Nanobody substitutions against CutA

The target is the divalent-cation tolerance protein CutA from Verrucomicrobiota.

Target sequence: MKLALTTFATQEEAAAVVRQLLEERVIACGTILPPARSLYVWHGKVEDSTESVVLLKTGASRLDDLRERLLALHPYDTPEFVVLDPETASPAYLAWVRQSCGE

Starting nanobody, numbered sequentially along the chain: QVQLVESGGGSVQAGGSLRLSCAASGVIDRIRVMGWFRQAPGKQREFVAAINTRNGLTYYADSVKGRFTITRDNAKNTMYLQMDSLKPEDTAVYYCNARRGPVSPPEENYWGQGTQVTVSS

Structure prediction before any mutation:
């Protein structure tokens, strides 16, 4: 399985995109974290924004499809898409993820 | 530089309807999302609805789903919020919002001056 991090400006936009990705079966689960503060430098200034962080869980064979669909559906031109490779997962959970993505 | 002008606010009785408009002008290329937020007296500004300007995907707060509909007229660069089945708790100043930026983060936010909506019981 693979995890992917992405961010949205609002919880509602996150929920809409996650729902669509679930309907397309390119993810098994999308966890929308509570609103977070993101601090970063932009045009020489430290910015402090509220964002919604999402953890997407998918099968390894679906990662390219997920990237394509997320980029098409996401409100941002170049959204955050950072892939994490889990060292291990429980066998039953991994089987559920694979089945949910049609693996 | 993006300018947003809201119109269509007013007073209605509960169960009534209003249609808000937001006209965008200026450097409006690369606007990716247009939407509405609202703020009631003494409360924080809250999300209402938004539309993705590239693919037409719409987003709604749970409190307005099924009652509010967001649309966009590309020819006029105008966004609309049709508000049906209005409730007293919908009373607020409604702000048009536009978001522009090449990456996430950062994001540029533009706001209108707001239009008052008042719903009487």
């Amino acid at each position: 399985m693979k995890l992917a991090l992405t961010t949205f400006a609002t919880q509602e936009e996150a929920a809409a995109v996650v729902r669509q990705l679930l309907e397309e079966r390119v993810i098994a689960c999308g966890t929308i974290l509570p609103p977070a503060r993101s601090l970063y430098v932009w045009h020489g200034k430290v910015e402090d924004s509220t964002e919604s962080v999402v953890l997407l869980k998918t099968g390894a064979s679906r990662l390219d499809d997920l990237r394509e669909r997320l980029l098409a559906l996401h409100p941002y031109d170049t959204p955050e898409f950072v892939v994490l490779d889990p060292e291990t997962a429980s066998p039953a959970y991994l089987a559920w993820v694979r089945q949910s993505c049609g693996e | 530089q993006v300018q947003l002008v809201e119109s269509g606010g007013g007073s209605v009785q509960a169960g009534g309807s209003l249609r808000l408009s937001c006209a965008a002008s200026g450097v409006i290329d690369r606007i990716r999302v247009m939407g509405w937020f609202r703020q009631a007296p003494g409360k924080q500004r809250e999300f209402v609805a938004a539309i993705n300007t590239r693919n037409g995907l719409t987003y709604y707060a749970d409190s307005v789903k099924g009652r509010f509909t967001i649309t966009r007229d590309n020819a006029k660069n105008t966004m609309y919020l049709q508000m049906d089945s209005l409730k007293p708790e919908d009373t607020a100043v409604y702000y048009c919002n536009a978001r522009r930026g090449p990456v996430s983060p950062p994001e540029e936010n533009y706001w209108g001056q707001g239009t008052q909506v008042t719903v009487s019981s």

All structures and binding effects here are computed, not measured, and may be mistaken.

The starting design has no reliable pose, so no contacts can be assigned to its CDR2 residue Asn55. What does changing asparagine 55 to isoleucine do?

Result: A predicted loss. The pose stays uncertain, so contacts offer no explanation. The starting design remains the incumbent, the best so far.

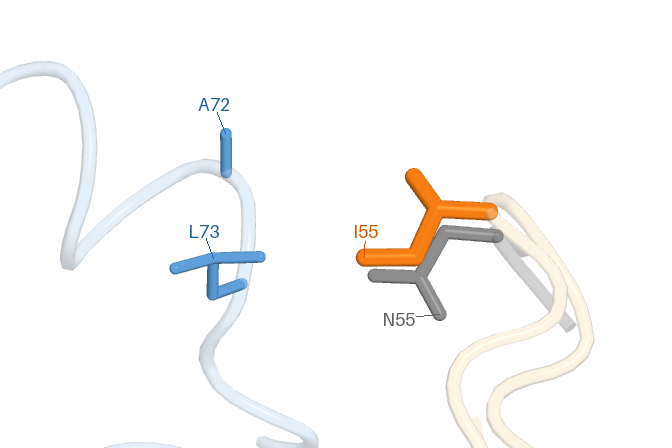
Asparagine 55 to isoleucine near target Ala72 and Leu73, with the old side chain gray, the new one orange and target residues blue. The close-ups each come from a single predicted structure, whose polar contacts are dashed; the text goes by what most predictions agree on, which may be fewer bonds.

Gly101, in the binder's CDR3, likewise has no dependable contacts. How does glycine 101 to leucine fare?

Result: A large predicted gain, making this design the incumbent. A credible pose emerges, with Leu101 against target Pro75 and Tyr76 and a backbone hydrogen bond to target Asp77. Leucine probably supplies a hydrophobic anchor while making the loop less flexible.

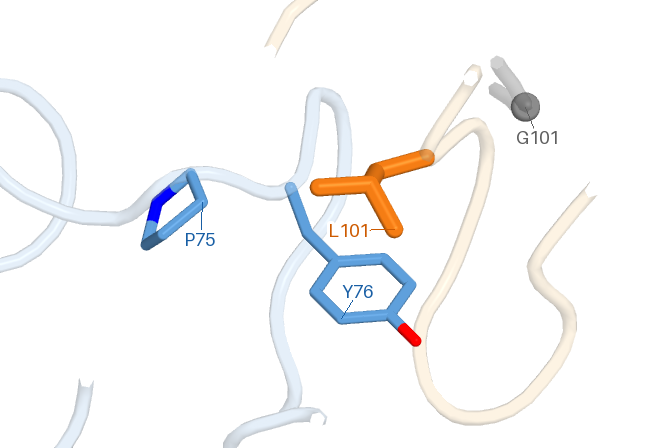
Glycine 101 to leucine, with target Pro75 and Tyr76.

The binder's Tyr59, in CDR2, rests on Glu12, Glu13 and Ala16 of a target helix. What follows from tyrosine 59 to asparagine?

Result: The design is predicted to bind worse. Asn59 keeps both glutamates but misses Ala16. Binder Leu57 gains target Val17, while binder Glu108 loses a hydrogen bond to target Trp42. The gain may not cover the losses.

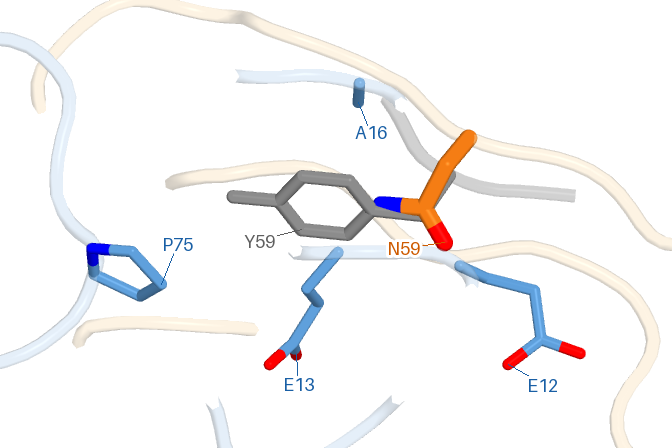
Tyrosine 59 to asparagine, with target Glu12, Glu13, Ala16 and Pro75.

In CDR3, Val103 lies against the target's Trp42 and Thr78. What is the effect of valine 103 to glutamate?

Result: A much weaker binder is expected, and the pose becomes unreliable. Burying a charge against the tryptophan ring is probably costly where a nonpolar side chain fitted.

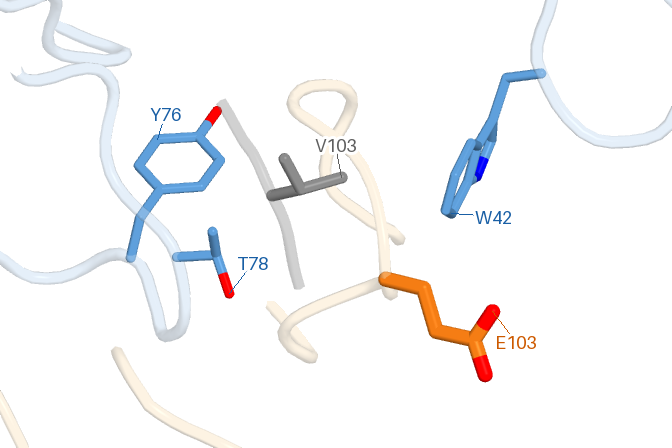
Valine 103 to glutamate, overlaid on the incumbent's pose, with target Trp42, Tyr76 and Thr78.

The binder's Glu107, also in CDR3, only grazes target Ala9, Tyr40 and Tyr76. Does glutamate 107 to glutamine help or hurt?

Result: It is expected to help, and joins Leu101 in the incumbent. Gln107 settles on Ala9 and hydrogen-bonds to the backbone of target Thr50. The amide can donate a hydrogen bond, and losing the charge likely suits a site near target Glu51.

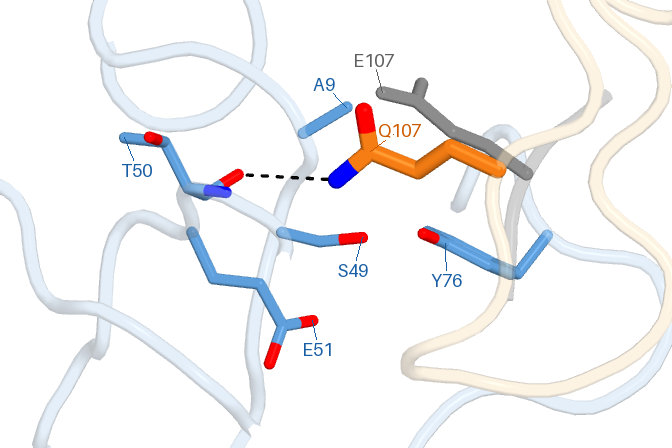
Glutamate 107 to glutamine, with target Ala9, Ser49, Thr50, Glu51 and Tyr76.

Ser104 in CDR3 hydrogen-bonds to target Thr7 and Glu51, nestles among Tyr76, Pro79 and Glu80, and pairs its backbone with that of Thr78. What happens with serine 104 to leucine?

Result: A large predicted loss, with no trustworthy pose left. This enclosed, partly polar site seems to lack room for leucine.

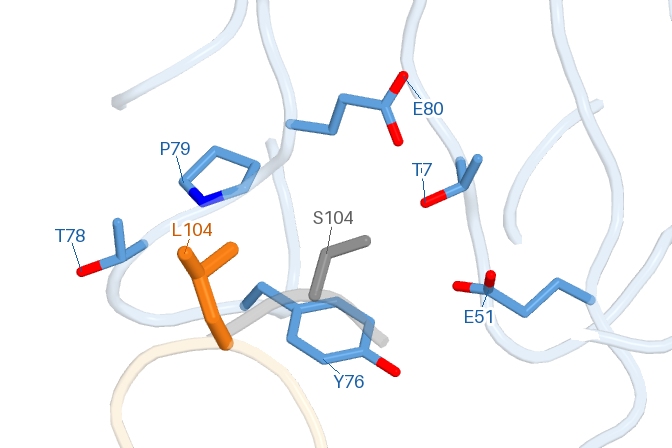
Serine 104 to leucine, overlaid on the incumbent's pose, with target Thr7, Glu51, Tyr76, Thr78, Pro79 and Glu80.

Pro106 in CDR3 touches target Tyr40 and Trp42, and its backbone hydrogen-bonds to target Tyr76. What about proline 106 to alanine?

Result: Predicted binding is about unchanged, and the incumbent stays. Alanine keeps all three contacts, suggesting that the proline ring is dispensable. Binder Ser104 trades its bonds to target Thr7 and Glu51 for one to the Glu80 backbone.

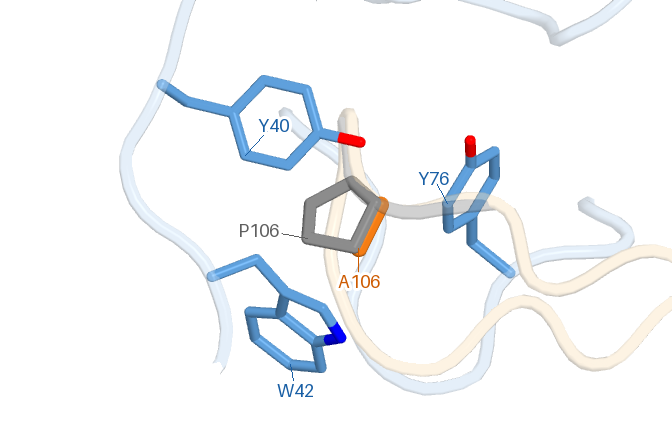
Proline 106 to alanine, with target Tyr40, Trp42 and Tyr76.

The binder's Asn52, in CDR2, brushes target Leu73, His74 and Pro75. How does asparagine 52 to tyrosine compare?

Result: The design is predicted to bind far worse. Tyr52 reaches target Glu13, Val17 and Pro75, while binder Arg32 shifts its packing from Asp77 to Pro75. The ring may wedge the surfaces apart despite its added contacts.

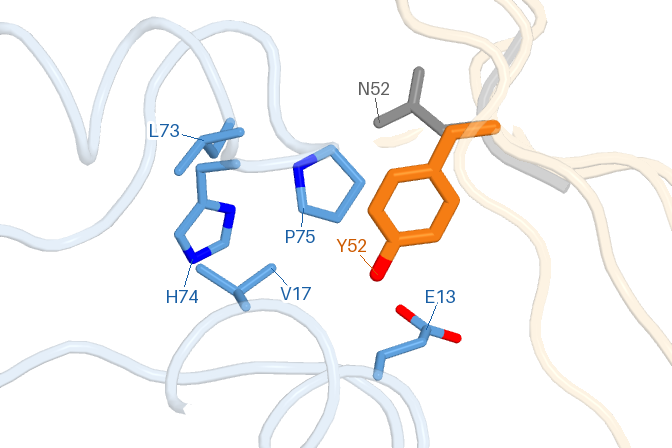
Asparagine 52 to tyrosine, with target Glu13, Val17, Leu73, His74 and Pro75.

Binder Leu101 covers target Pro75 and Tyr76, while binder Ser104 sits between Thr7, Glu51 and the Tyr76 to Glu80 loop. What comes of combining leucine 101 to arginine with serine 104 to histidine?

Result: The pair is expected to hurt badly. Arg101 leaves the hydrophobic patch and barely reaches Asp77. His104 keeps the bonds to Glu51 and target Thr78, but binder Pro102 loses its backbone bond to Thr78. Lost anchoring and crowding are both plausible, and the blame cannot be divided.

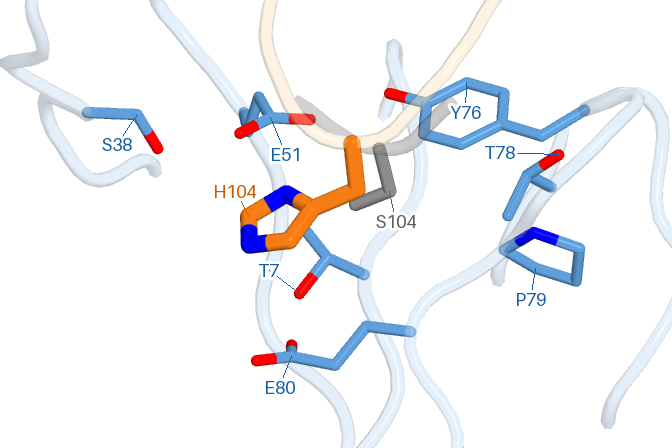
Serine 104 to histidine, with target Thr7, Ser38, Glu51, Tyr76, Thr78, Pro79 and Glu80.

Binder Leu101 contacts target Pro75, Tyr76 and the Asp77 backbone. Taken alone, what does leucine 101 to phenylalanine do?

Result: A much weaker binder is predicted. Phe101 keeps those contacts and adds target Ala9, though binder Arg32 stops packing on Asp77 and binder Ser104 loses its bond to Glu51. These changes hardly explain so large a drop, but leucine's shape may fit better than a rigid ring.

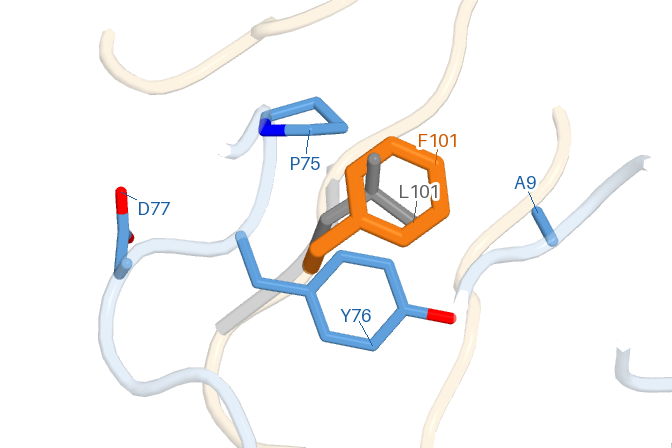
Leucine 101 to phenylalanine, with target Ala9, Pro75, Tyr76 and Asp77.

Pro102 in CDR3 leans on target Trp42 and shares a backbone hydrogen bond with Thr78. Where does proline 102 to aspartate lead?

Result: To a predicted loss. Asp102 adds a backbone bond to target Asp77, but gives up Trp42 and brings two negative charges close together. Repulsion and lost packing likely outweigh the new bond.

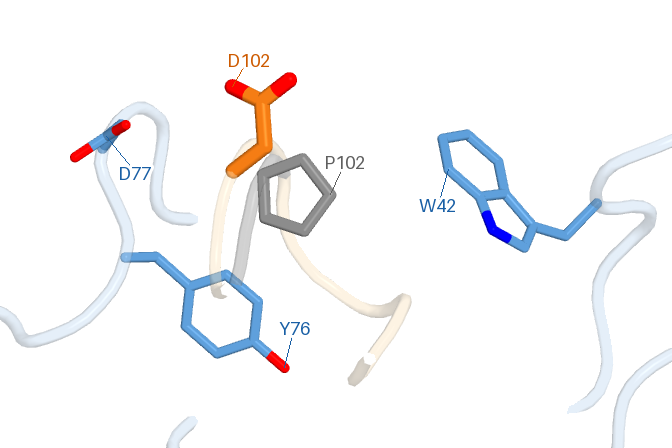
Proline 102 to aspartate, with target Trp42, Tyr76 and Asp77.

The binder's Thr58, in CDR2, makes only glancing contact with target Ala16. Does threonine 58 to aspartate matter?

Result: The substitution is expected to hurt. Asp58 has no lasting target contact, and its binder neighbors actually gain some, so the cause is unclear. Extra negative charge near an acidic helix is one possibility.

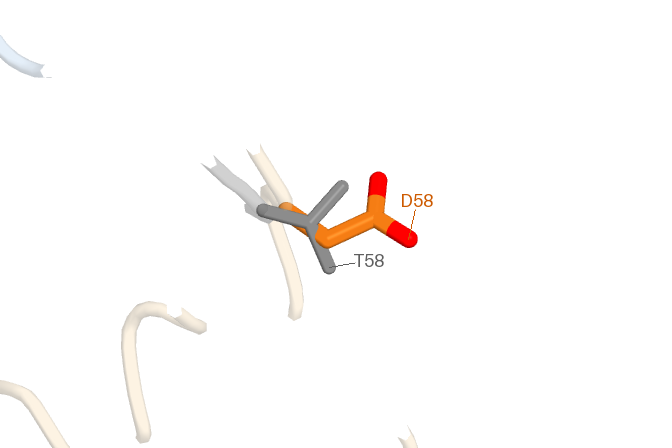
Threonine 58 to aspartate, with no target residue near enough to draw.

Binder Tyr59 still lies on target Glu12, Glu13 and Ala16. What is the outcome of tyrosine 59 to serine?

Result: This design is expected to be a stronger binder and becomes the incumbent. Ser59 keeps both glutamates, and binder Phe47, Ala50 and Leu57 gain target Thr10, Glu13 and Ala16 respectively. Serine, smaller even than asparagine, may let this face sit closer. The gain comes although binder Ser104 loses its bonds to Thr7 and Glu51.

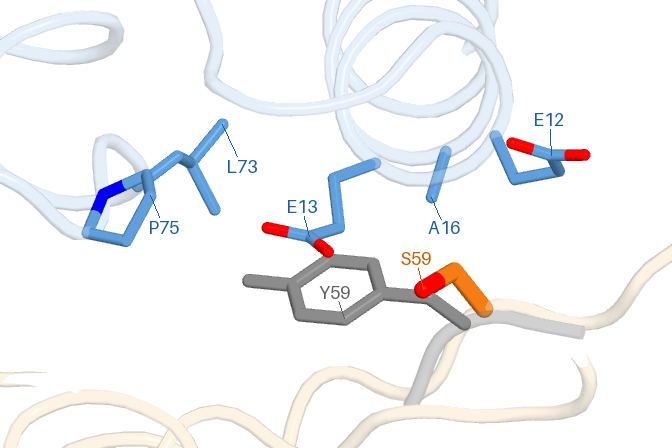
Tyrosine 59 to serine, with target Glu12, Glu13, Ala16, Leu73 and Pro75.

With Ser59 in place, binder Pro106 still meets target Tyr40, Trp42 and Tyr76. How does proline 106 to alanine fare in this setting?

Result: Again there is no clear predicted change, and proline stays. Ala106 keeps Trp42 and Tyr76 but drops Tyr40, perhaps offset by a new bond from binder Asn52 to the backbone of target Leu73.

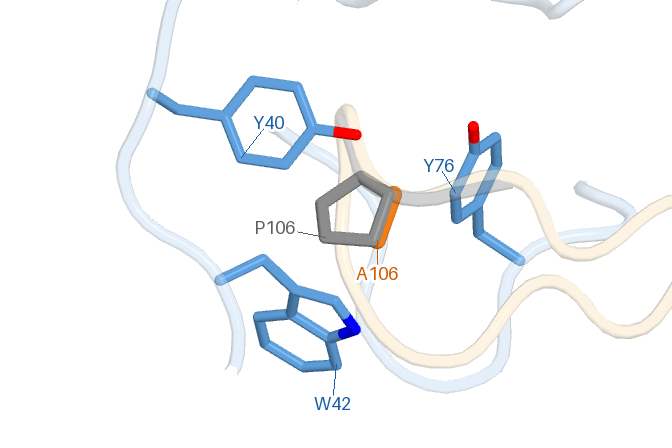
Proline 106 to alanine in the Ser59 design, with target Tyr40, Trp42 and Tyr76.

Binder Ser59 touches target Glu12 and Glu13. What does serine 59 to histidine bring?

Result: A large predicted loss. His59 reaches target Ala16, but binder Phe47 and Ala50 lose Thr10 and Glu13, and binder Asn55 loses its bond to the Ala72 backbone. A ring here seems to hold its neighbors off the target, as tyrosine apparently does.

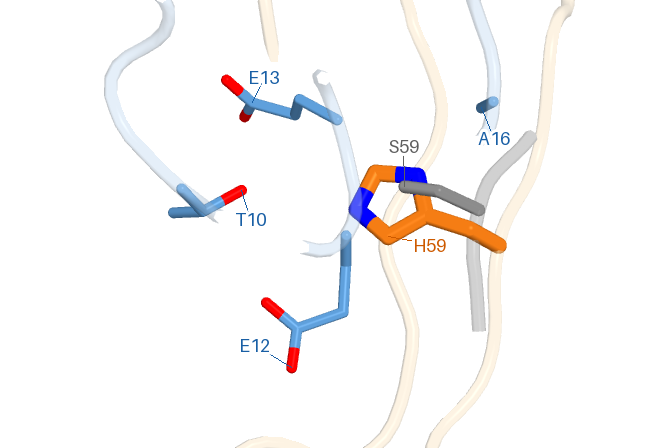
Serine 59 to histidine, with target Thr10, Glu12, Glu13 and Ala16.

Pro105 in CDR3 fits against target Ser38, Tyr40 and Glu51, and Pro106 against Tyr40 and Trp42. Both bond through their backbones to target Tyr76. What happens with proline 105 to tyrosine plus proline 106 to alanine?

Result: The design is predicted to bind worse. Tyr105 adds packing on target Thr7 and Glu80 and several hydrogen bonds, yet both bonds to Tyr76 vanish. Since Ala106 alone is neutral, tyrosine or the combination is the likely cause, perhaps by reshaping the loop.

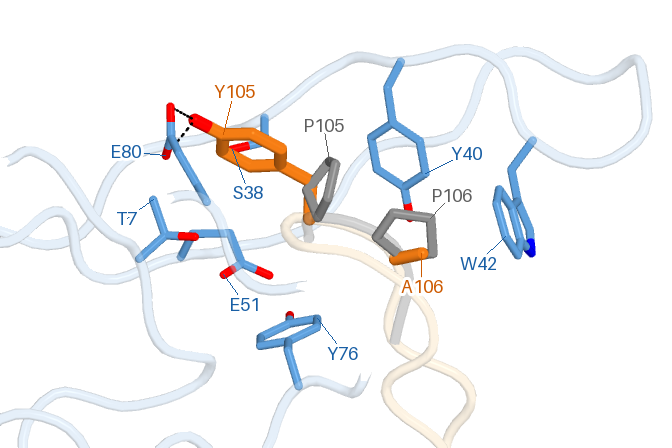
Proline 105 to tyrosine and proline 106 to alanine, with target Thr7, Ser38, Tyr40, Trp42, Glu51, Tyr76 and Glu80.

Arg32 in CDR1 forms a salt bridge with target Asp77, and binder Pro106 rests on Tyr40 and Trp42. How do arginine 32 to asparagine and proline 106 to histidine do together?

Result: A predicted gain, and both enter the incumbent. Asn32 hydrogen-bonds to Asp77 and the backbone of target Pro75. His106 keeps proline's contacts and adds hydrogen bonds to both aromatic residues, while binder Pro105 moves its backbone bond from target Tyr76 to Ser49. Either set of new bonds could help, and neither substitution is tested alone.

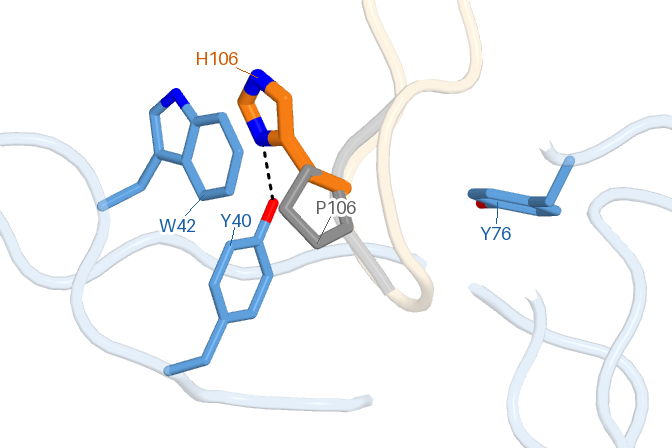
Proline 106 to histidine, with target Tyr40, Trp42 and Tyr76.

This design is the best overall, carrying Asn32, Ser59, Leu101, His106 and Gln107. It has a confidently modelled interface and is predicted to bind far better than the start.

Final sequence: QVQLVESGGGSVQAGGSLRLSCAASGVIDRINVMGWFRQAPGKQREFVAAINTRNGLTSYADSVKGRFTITRDNAKNTMYLQMDSLKPEDTAVYYCNARRLPVSPHQENYWGQGTQVTVSS

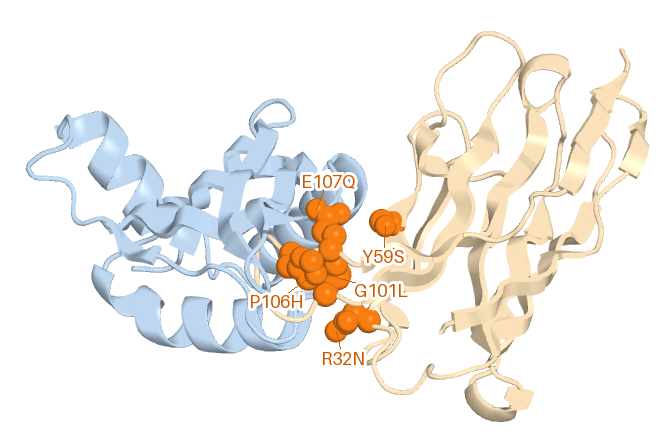
The final complex, with the target pale blue, the binder pale orange and the substituted side chains as orange spheres.

The predictions favor a CDR3 that pairs its backbone with target Asp77 and Thr78 and fills the surrounding surface. In the binder, they favor leucine at 101 on target Pro75 and Tyr76, compact nonpolar residues at 102 and 103 against Trp42, a small serine at 104, proline at 105 and a neutral amide at 107. Position 106 tolerates alanine or proline, and histidine there is favored in company with Asn32.

Along the target's Glu12 to Val17 helix, the predictions favor serine at binder position 59, with Phe47, Ala50 and Leu57 doing the packing. Binder Arg54 and Arg99 form modelled salt bridges with target Asp77 and Glu13, though neither is varied. The things to avoid are negative charge at binder positions 58, 102, 103 and 107, rings at 52, 59 and 101, and bulk at 104 and probably 105, even where a larger side chain makes more contacts.